Designing an antibody Fv against the Veg protein

A binder to this site on the Veg protein of Clostridia faces a chemically mixed surface. Its helices and strands present valine, leucine and isoleucine side chains alongside lysines, amides and backbone polar groups, which are costly to remove from water without a new partner. The structures and outcomes described here all come from computation, not measurement.

Target: MEKMNVLDSIKRNIEDHLGEKVVLKANSGRKRVVVNNGIIEKTYPSIFVVRLESDTQRKVSYSYSDVLTKTVQLVFAV

Starting design: VH: QVQLQESGPGLVKPSQTLSLTCSFSGFSLSEVFAAVGWIRQPSGKGLEWLAHIDFLGDTDYNPSLKSRLTISKDTSKNQVSLKITSVTAADTAVYFCAREYYGVILFYSWGQGTLVTVSS VL: DIQMTQSTSSLSASVGDRVTITCRASQSVSIDLNWYQQKPGKAVKLLIYWASNLRSGVPSRFSGSGSGTDYTLTISSLQQEDFATYFCQQFEELPATFGQGTKLEIK

This is the structural model for those sequences.
């Protein structure tokens, strides 16, 4: 499977979880790593937005390539 | 609904190649975030991670066994295979396959395991 | 390789007890740590991932905590079905490694 098709698959998978809870771990640019709980709030052509559970006024965004490269790691309901 | 089942030879002679198959249902390795790993447990001992293969076809192996291990997948058959060459009595164990979450090594659905005994 | 040590191999307890199982890593695993339950004749079950996140469907009497090298699994009020062997597992670096297990037995 080529990487271009995989990015579309990642995008579609995240779109299918719109409004759903997610647990995510992302590099903050330091060795210290934070796991956050959130909800997939909105998707755009190249990025998606997560509303954080710890501060419902706070939103973070990631690209679909961030998921592919494991810059952000996502776990939906398991 | 997700089920994984290991199949293997039961008994293998030393120096031979051990071949294992994981057959699964309820998910596909074509799905994003899908991966399958192999874990073994010698009698009365702890669990040892062996290898995994993900939806991209990327693999990693336990370096203590890497030269003897080969993992492969057949996505259309919902199967993952593991081969271990040059087996010894130390390879006697229950072998598990498990559904793993891509990007993390999180085994969230396991097979029941299959016993393999290496004996003359 | 990161060694995971569960210093207690066997633990006796009664229904209703609070039970704590510990897991120590030879170096920091940065909360990349999971807990599993194993019973004879049954599939291994994931209980907790990323140190403290409870898997859906796992009873709330199970909890996990810890950071760095020291992690704990707590069962707040032990039930009959909780007698099993419990394993921690790190994935901070490959190879993923497991603790030796702690067998929880009825007193």
């Amino acid at each position: 499977m080529e990487k271009m098709n995989v990015l579309d698959s990642i995008k579609r998978n995240i779109e299918d979880h719109l409004g759903e809870k997610v647990v995510l771990k992302a590099n903050s640019g330091r060795k210290r790593v934070v796991v956050n709980n959130g909800i997939i709030e909105k998707t755009y052509p190249s990025i998606f937005v997560v509303r954080l559970e710890s501060d419902t006024q706070r939103k973070v965004s990631y690209s679909y390539s961030d998921v592919l490269t494991k810059t952000v790691q996502l776990v939906f309901a398991v | 609904q997700v089920q994984l089942q290991e199949s293997g030879p039961g008994l293998v002679k030393p120096s031979q190649t051990l071949s294992l198959t994981c057959s699964f249902s309820g998910f596909s390795l074509s799905e994003v975030f899908a991966a399958v790993g192999w874990i073994r447990q010698p009698s009365g001992k702890g669990l040892e991670w062996l290898a995994h293969i993900d939806f991209l076809g990327d693999t990693d192996y336990n370096p203590s066994l890497k030269s003897r291990l080969t993992i492969s997948k057949d996505t259309s058959k919902n199967q993952v295979s593991l081969k271990i060459t040059s087996v010894t009595a130390a390879d006697t164990a229950v072998y598990f396959c498990a559904r793993e979450y891509y990007g993390v090594i999180l085994f969230y659905s396991w097979g029941q395991g299959t016993l393999v005994t290496v004996s003359s | 390789d990161i060694q995971m040590t569960q210093s207690t191999s066997s633990l006796s307890a009664s229904v209703g007890d609070r039970v704590t199982i510990t897991c120590r890593a030879s170096q920091s695993v940065s909360i990349d740590l999971n807990w599993y339950q194993q019973k004879p004749g049954k599939a291994v079950k994931l209980l907790i991932y990323w140190a403290s996140n409870l898997r859906s469907g796992v009873p709330s009497r199970f909890s996990g905590s810890g950071s760095g090298t020291d992690y704990t699994l707590t069962i707040s009020s032990l039930q009959q079905e909780d007698f099993a062997t419990y394993f921690c597992q790190q994935f901070e670096e490959l190879p993923a490694t497991f603790g030796q297990g702690t067998k929880l037995e009825i007193k």

Numbering runs sequentially along each chain and follows no antibody scheme. Binder residues are marked VH or VL, and unmarked residues belong to the target. Each round mutates the running best, initially the starting design.

1. VH Phe33Tyr/VL Ser30Ala alters a CDR-H1 ring that lies against Asn13, Val67 and Phe76, and a CDR-L1 serine that grazes Lys25. With this pair, predicted binding gets worse, and neither mutation is kept. The tyrosine loses Phe76, the alanine only brushes Val33, and VH Leu106 leaves Val75. The added hydroxyl may suit its largely nonpolar surroundings poorly, but the two effects cannot be separated.

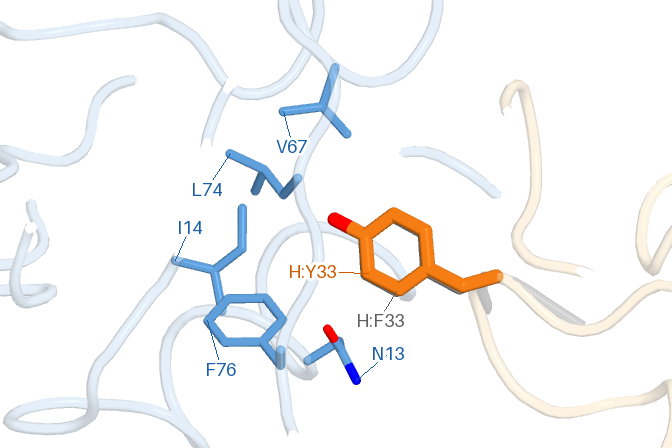
VH Phe33Tyr, with the old side chain gray, the new one orange, and target residues including Asn13, Val67 and Phe76 blue. Dashes in these pictures mark polar contacts in a single prediction; the text counts only contacts that most of the models share.

2. VL Ser30Tyr puts a large ring in place of the same serine near Lys25. Swapped into the running best, it leaves modelled binding about the same and is not adopted. The tyrosine and its neighbor VL Ile31 both reach Val33, a contact that apparently adds little.

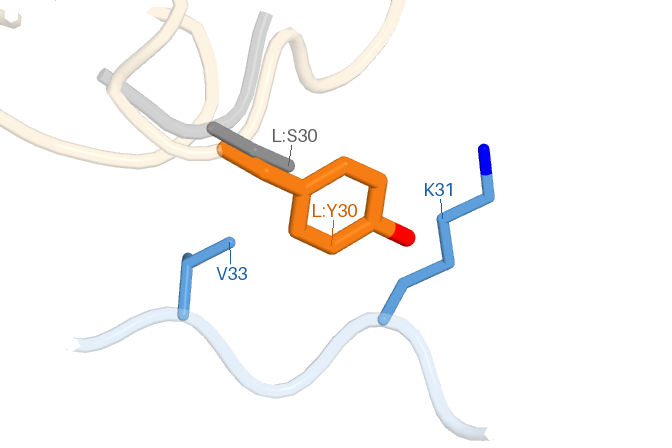
VL Ser30Tyr beside target Lys31 and Val33.

3. VH Tyr101Phe removes the hydroxyl from a CDR-H3 residue that contacts Leu74, Val75 and Val78 and hydrogen-bonds to the Phe76 backbone. In silico, the mutation should scarcely alter affinity, so tyrosine stays. Phenylalanine loses the hydrogen bond but rests against Val75, Phe76 and Val78, suggesting that the ring does most of the work.

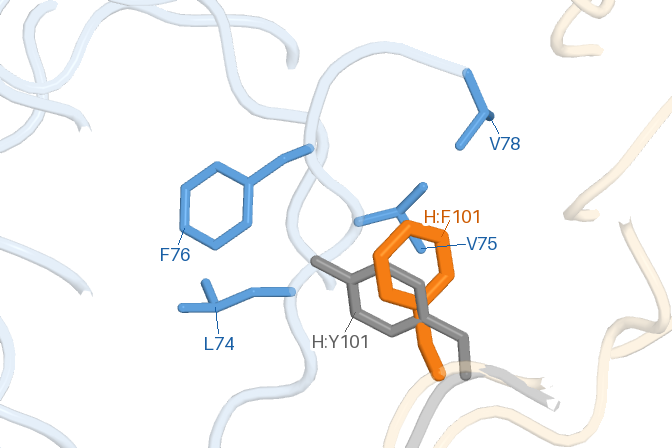
VH Tyr101Phe with target Leu74, Val75, Phe76 and Val78.

4. VH Gly103Phe adds a bulky side chain to a CDR-H3 residue whose backbone hydrogen-bonds to Gln73. Here computed binding weakens, and glycine is retained. The bond survives and the ring meets Lys70, but VH Tyr102 loses its hydrogen bond to the Leu68 backbone, while VH Phe33 and VH Tyr101 each lose some packing. Accommodating the ring probably displaces its neighbors.

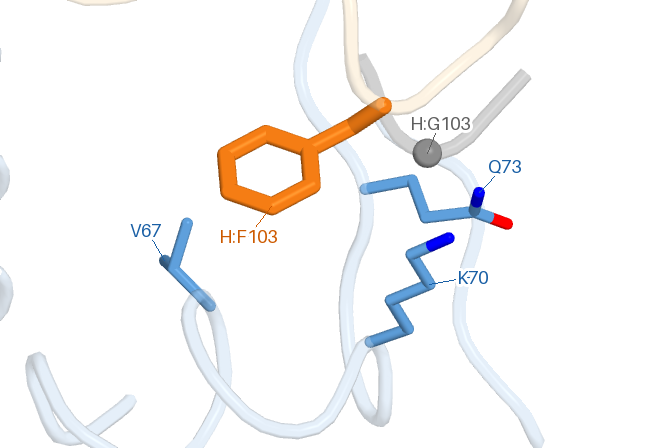
VH Gly103Phe with target Val67, Lys70 and Gln73.

5. VL Asp32Ala removes a CDR-L1 carboxylate that forms a salt bridge with Lys25. The change boosts predicted binding and enters the running best. Alanine hardly reaches the lysine, which pairs with VL Glu92 instead. Packing shifts too: VH Phe33 trades Phe76 for Leu74 and VH Val104 gains Val75, while VL Tyr49 loses Val23 and VL Trp50 loses Val75. With another partner available to the lysine, the aspartate may cost more to desolvate than it returns.

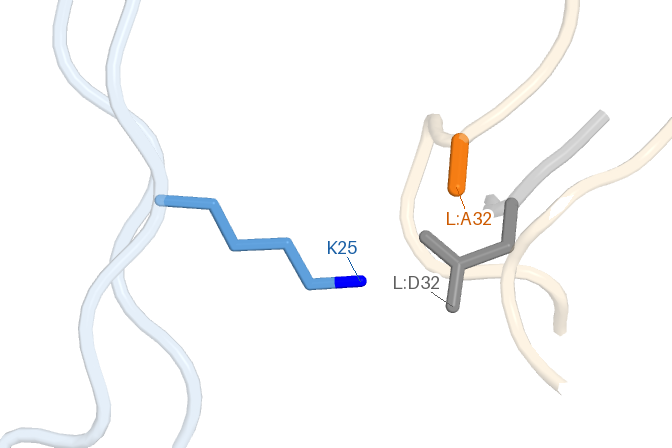
VL Asp32Ala beside target Lys25.

6. VH Tyr102His/VL Asn53His changes CDR-H3 and CDR-L2. The tyrosine lies against Lys70 and hydrogen-bonds to the backbones of Val67 and Leu68, and the asparagine hydrogen-bonds to Asn37. In silico, the pair should lower affinity sharply, and it is discarded. VL His53 keeps the Asn37 bond and adds contact with Val23, whereas VH His102 merely skims Lys70. The VH mutation is thus the likelier cause, although neither is tested alone.

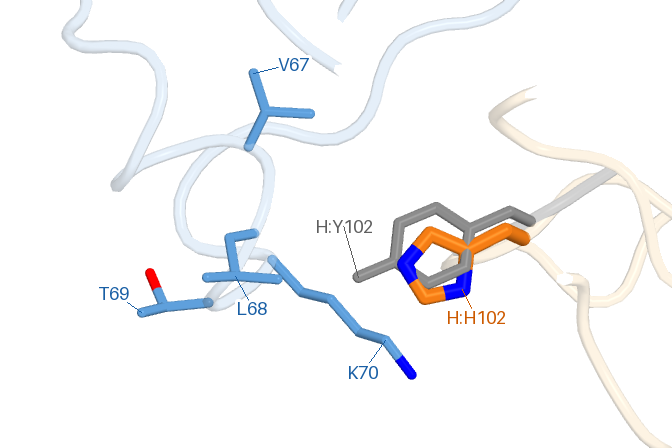
VH Tyr102His with target Val67, Leu68, Thr69 and Lys70.

7. VL Ala32Leu enlarges the alanine that just reaches Lys25. For this mutation, predicted binding gets worse, so alanine remains. Leucine contacts Lys25 and Val35, and new contacts appear in VH, but the hydrogen bonds from VH Tyr102 to Leu68 and VH Gly103 to Gln73 disappear. Extra bulk in VL may shift how CDR-H3 sits on the target.

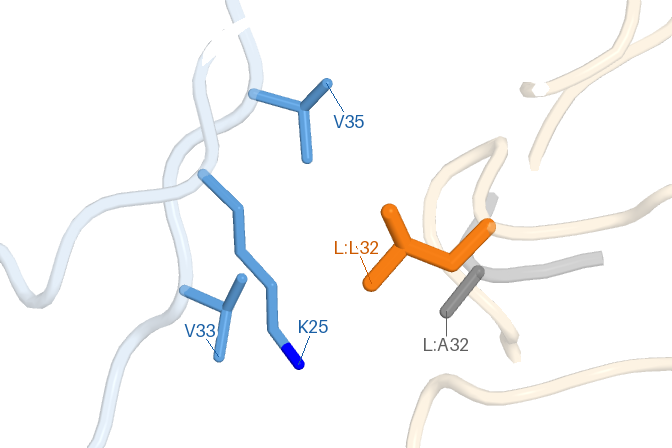
VL Ala32Leu with target Lys25, Val33 and Val35.

8. VH Phe55Trp/Tyr102Phe enlarges a CDR-H2 ring that only brushes Val6, and removes the hydroxyl through which the ring on Lys70 bonds to the Val67 and Leu68 backbones. Swapped into the running best, the pair strengthens modelled binding and is carried forward. Tryptophan spreads over Val6, Ser9 and Ile10, while phenylalanine stays on Lys70 without the hydrogen bonds. Broader coverage of the helix plausibly helps, but the credit belongs to the pair.

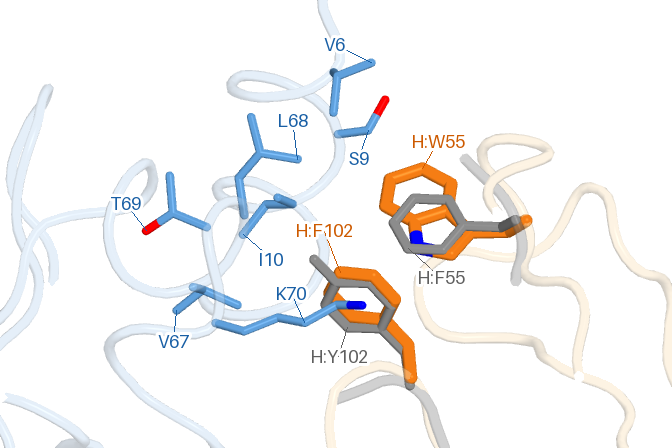
VH Phe55Trp/Tyr102Phe with target residues including Val6, Ser9, Ile10, Val67, Leu68 and Lys70.

9. VH Val104Leu lengthens a CDR-H3 side chain seated against Gln73 and Val75. By computation, affinity should fall steeply, and valine is kept. Leucine holds Gln73 but loses Val75, and Gln73 loses both its hydrogen bond to VH Gly103 and its contact with VL Trp50. Although VH Phe102 gains packing, this space seems fitted to the shorter, beta-branched valine.

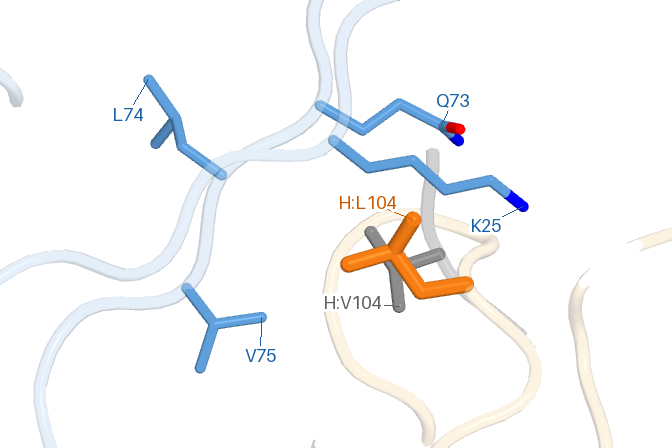
VH Val104Leu with target Lys25, Gln73, Leu74 and Val75.

10. VH Gly103Asp/VL Ala32Ser replaces the glycine bonded to Gln73 and the alanine at the edge of Lys25. With these mutations, predicted binding gets much worse, and both are dropped. Aspartate forms a salt bridge with Lys70 and serine hydrogen-bonds to Lys25, but the backbone bond to Gln73 is gone and VH Phe102 loses Lys70. The new polar pairs apparently fail to repay these losses, though each mutation's share is unknown.

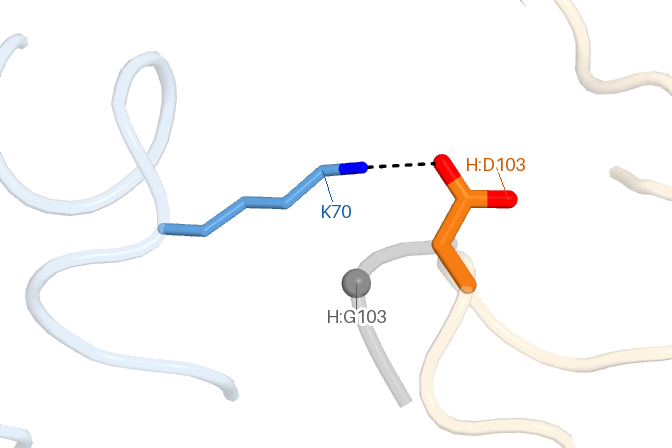
VH Gly103Asp beside target Lys70.

11. VH Glu100Gly removes a CDR-H3 side chain that has no persistent contact with the target. The change improves computed binding and joins the running best. Glycine makes no lasting contact either, but VH Phe102 gains Leu68 and VL Tyr49 regains Val23. Direct contacts at this position do not explain the result; greater backbone freedom or the loss of a charge may help the loop settle.

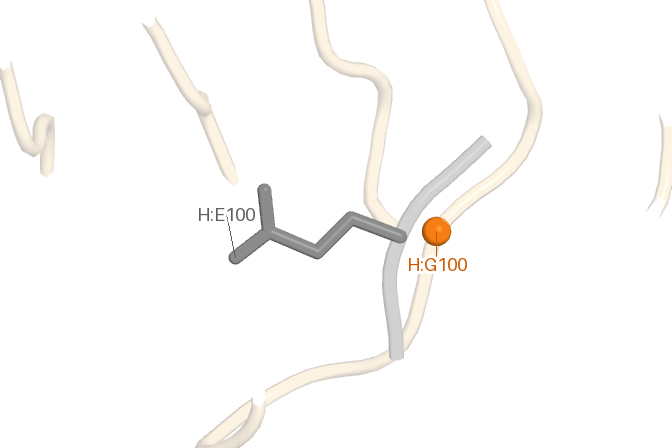
VH Glu100Gly, with no target residue close enough to be drawn.

12. VH Tyr101Asp puts a short acid in place of the ring that covers Val75 and Val78 and bonds to the Phe76 backbone. In silico, this should lower affinity greatly, and it is rejected. Aspartate makes only glancing contact with Leu74 and Val75, and VL Tyr49 and VL Trp50 also lose packing. A carboxylate is probably too small and too polar for this hydrophobic stretch.

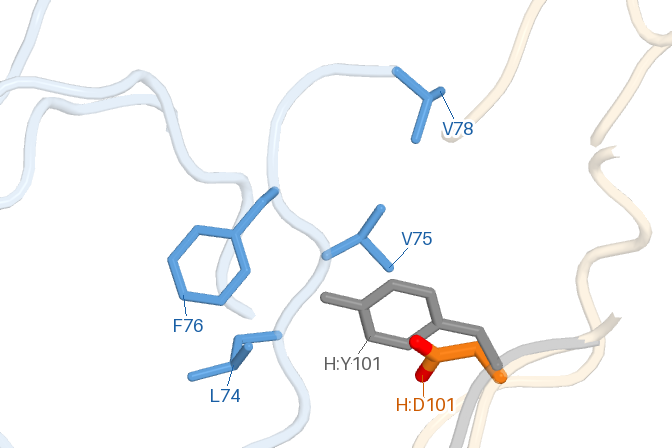
VH Tyr101Asp with target Leu74, Val75, Phe76 and Val78.

13. VL Ser30Tyr returns in the current background, where the serine lightly touches Lys25 and Val35. Predicted binding stays about where it was, and serine remains. The ring again lies on Val33. Similar results in two backgrounds suggest that covering this valine is worth little.

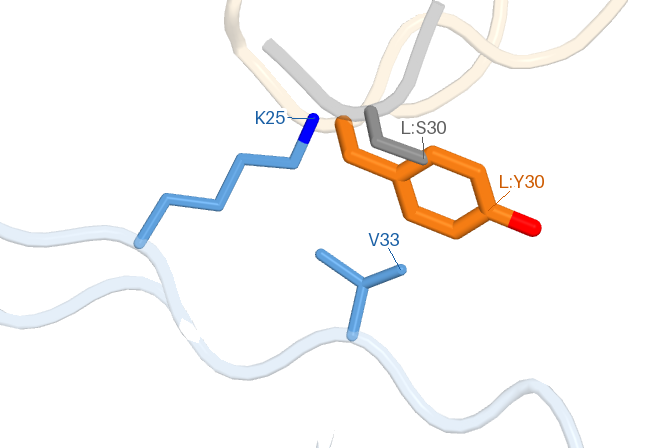
VL Ser30Tyr beside target Lys25 and Val33.

14. VH Tyr101Arg substitutes a long cation for the ring that rests on Val75 and Val78 and bonds to the Phe76 backbone. Placed in the running best, it impairs modelled binding and is not kept. Arginine contacts Leu74 and Val75 and hydrogen-bonds to the Leu74 backbone, but gives up Val78, while VH Trp55 loses Val6 and Ser9. Its aliphatic stem may replace part of the ring's packing, which would explain why it costs less than aspartate.

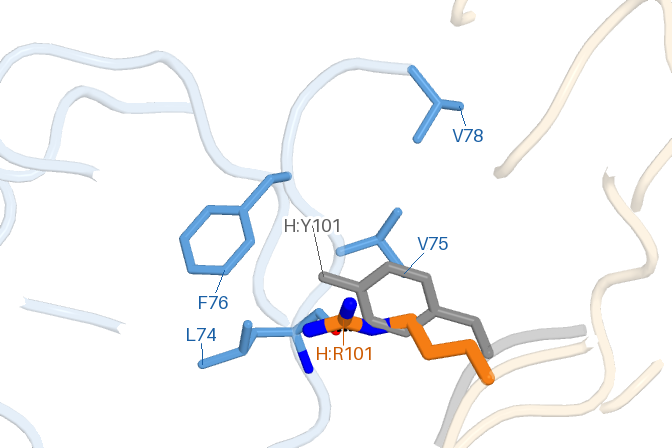
VH Tyr101Arg with target Leu74, Val75, Phe76 and Val78.

15. VH Leu56Trp enlarges a CDR-H2 residue resting on Val6. In silico, it should reduce affinity, so leucine stays. Tryptophan touches both Val6 and Leu68, and VH Asp60 gains a salt bridge with Lys70, but VH Trp55 loses Ser9 and VL Tyr49 loses Val23. A second indole may crowd the first, although the contacts give no clear answer.

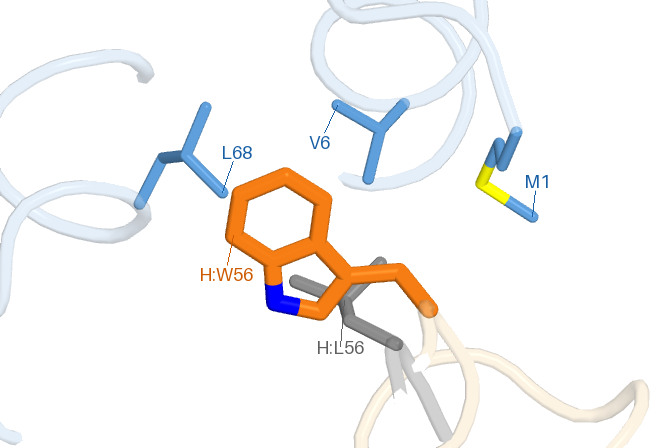
VH Leu56Trp with target Met1, Val6 and Leu68.

16. VH Leu56Val shortens the same leucine on Val6. With this mutation, predicted binding is essentially unchanged, and the running best stands. Valine still reaches Val6, so a modest aliphatic side chain appears sufficient.

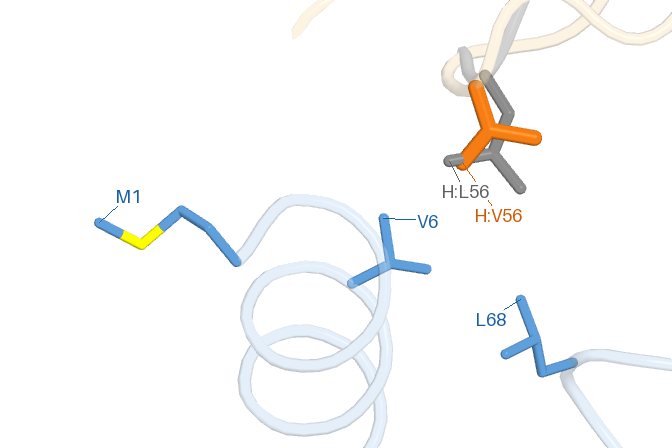
VH Leu56Val with target Met1, Val6 and Leu68.

The best design overall comes from round 11 and carries VH Phe55Trp/Glu100Gly/Tyr102Phe and VL Asp32Ala. It is predicted to bind far better than the starting design, and its interface is modelled with confidence.

Final design: VH: QVQLQESGPGLVKPSQTLSLTCSFSGFSLSEVFAAVGWIRQPSGKGLEWLAHIDWLGDTDYNPSLKSRLTISKDTSKNQVSLKITSVTAADTAVYFCARGYFGVILFYSWGQGTLVTVSS VL: DIQMTQSTSSLSASVGDRVTITCRASQSVSIALNWYQQKPGKAVKLLIYWASNLRSGVPSRFSGSGSGTDYTLTISSLQQEDFATYFCQQFEELPATFGQGTKLEIK

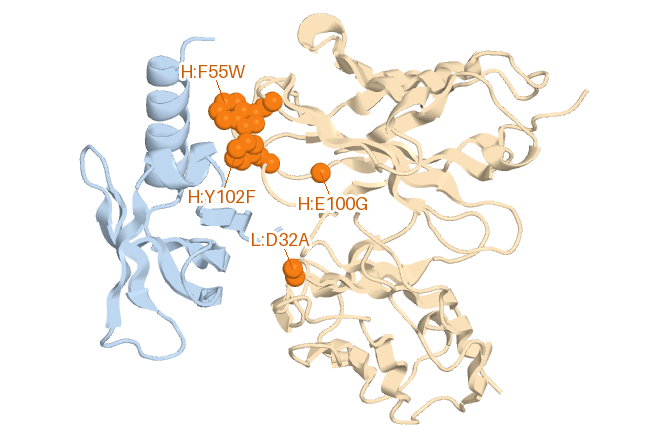
The whole final complex, with the target pale blue, the binder pale orange, and side chains that differ from the start as orange spheres.

The predictions favor a largely aromatic and aliphatic binding surface. On the target helix spanning Val6 to Asn13, they favor VH Val32, VH Phe33 and VH Trp55, with leucine or valine at VH 56. VH Phe102, favored in combination with VH Trp55, covers Val67, Leu68 and Lys70. Along Gln73 to Val78, the preferred CDR-H3 has tyrosine or phenylalanine at VH 101, glycine at VH 103 with its backbone bonded to Gln73, and valine at VH 104, helped indirectly by glycine at VH 100. VL Tyr49 and VL Trp50, never varied, cover Val23 and Val75, while alanine at VL 32 leaves Lys25 to pair with VL Glu92.

The predictions disfavor charge at VH 101 and added bulk at VH 56, VH 103, VH 104 or VL 32, and they offer no clear reward for a ring at VL 30. New contacts, even salt bridges, tend not to improve predicted binding when they come at the expense of the CDR-H3 fit along Gln73 to Val78.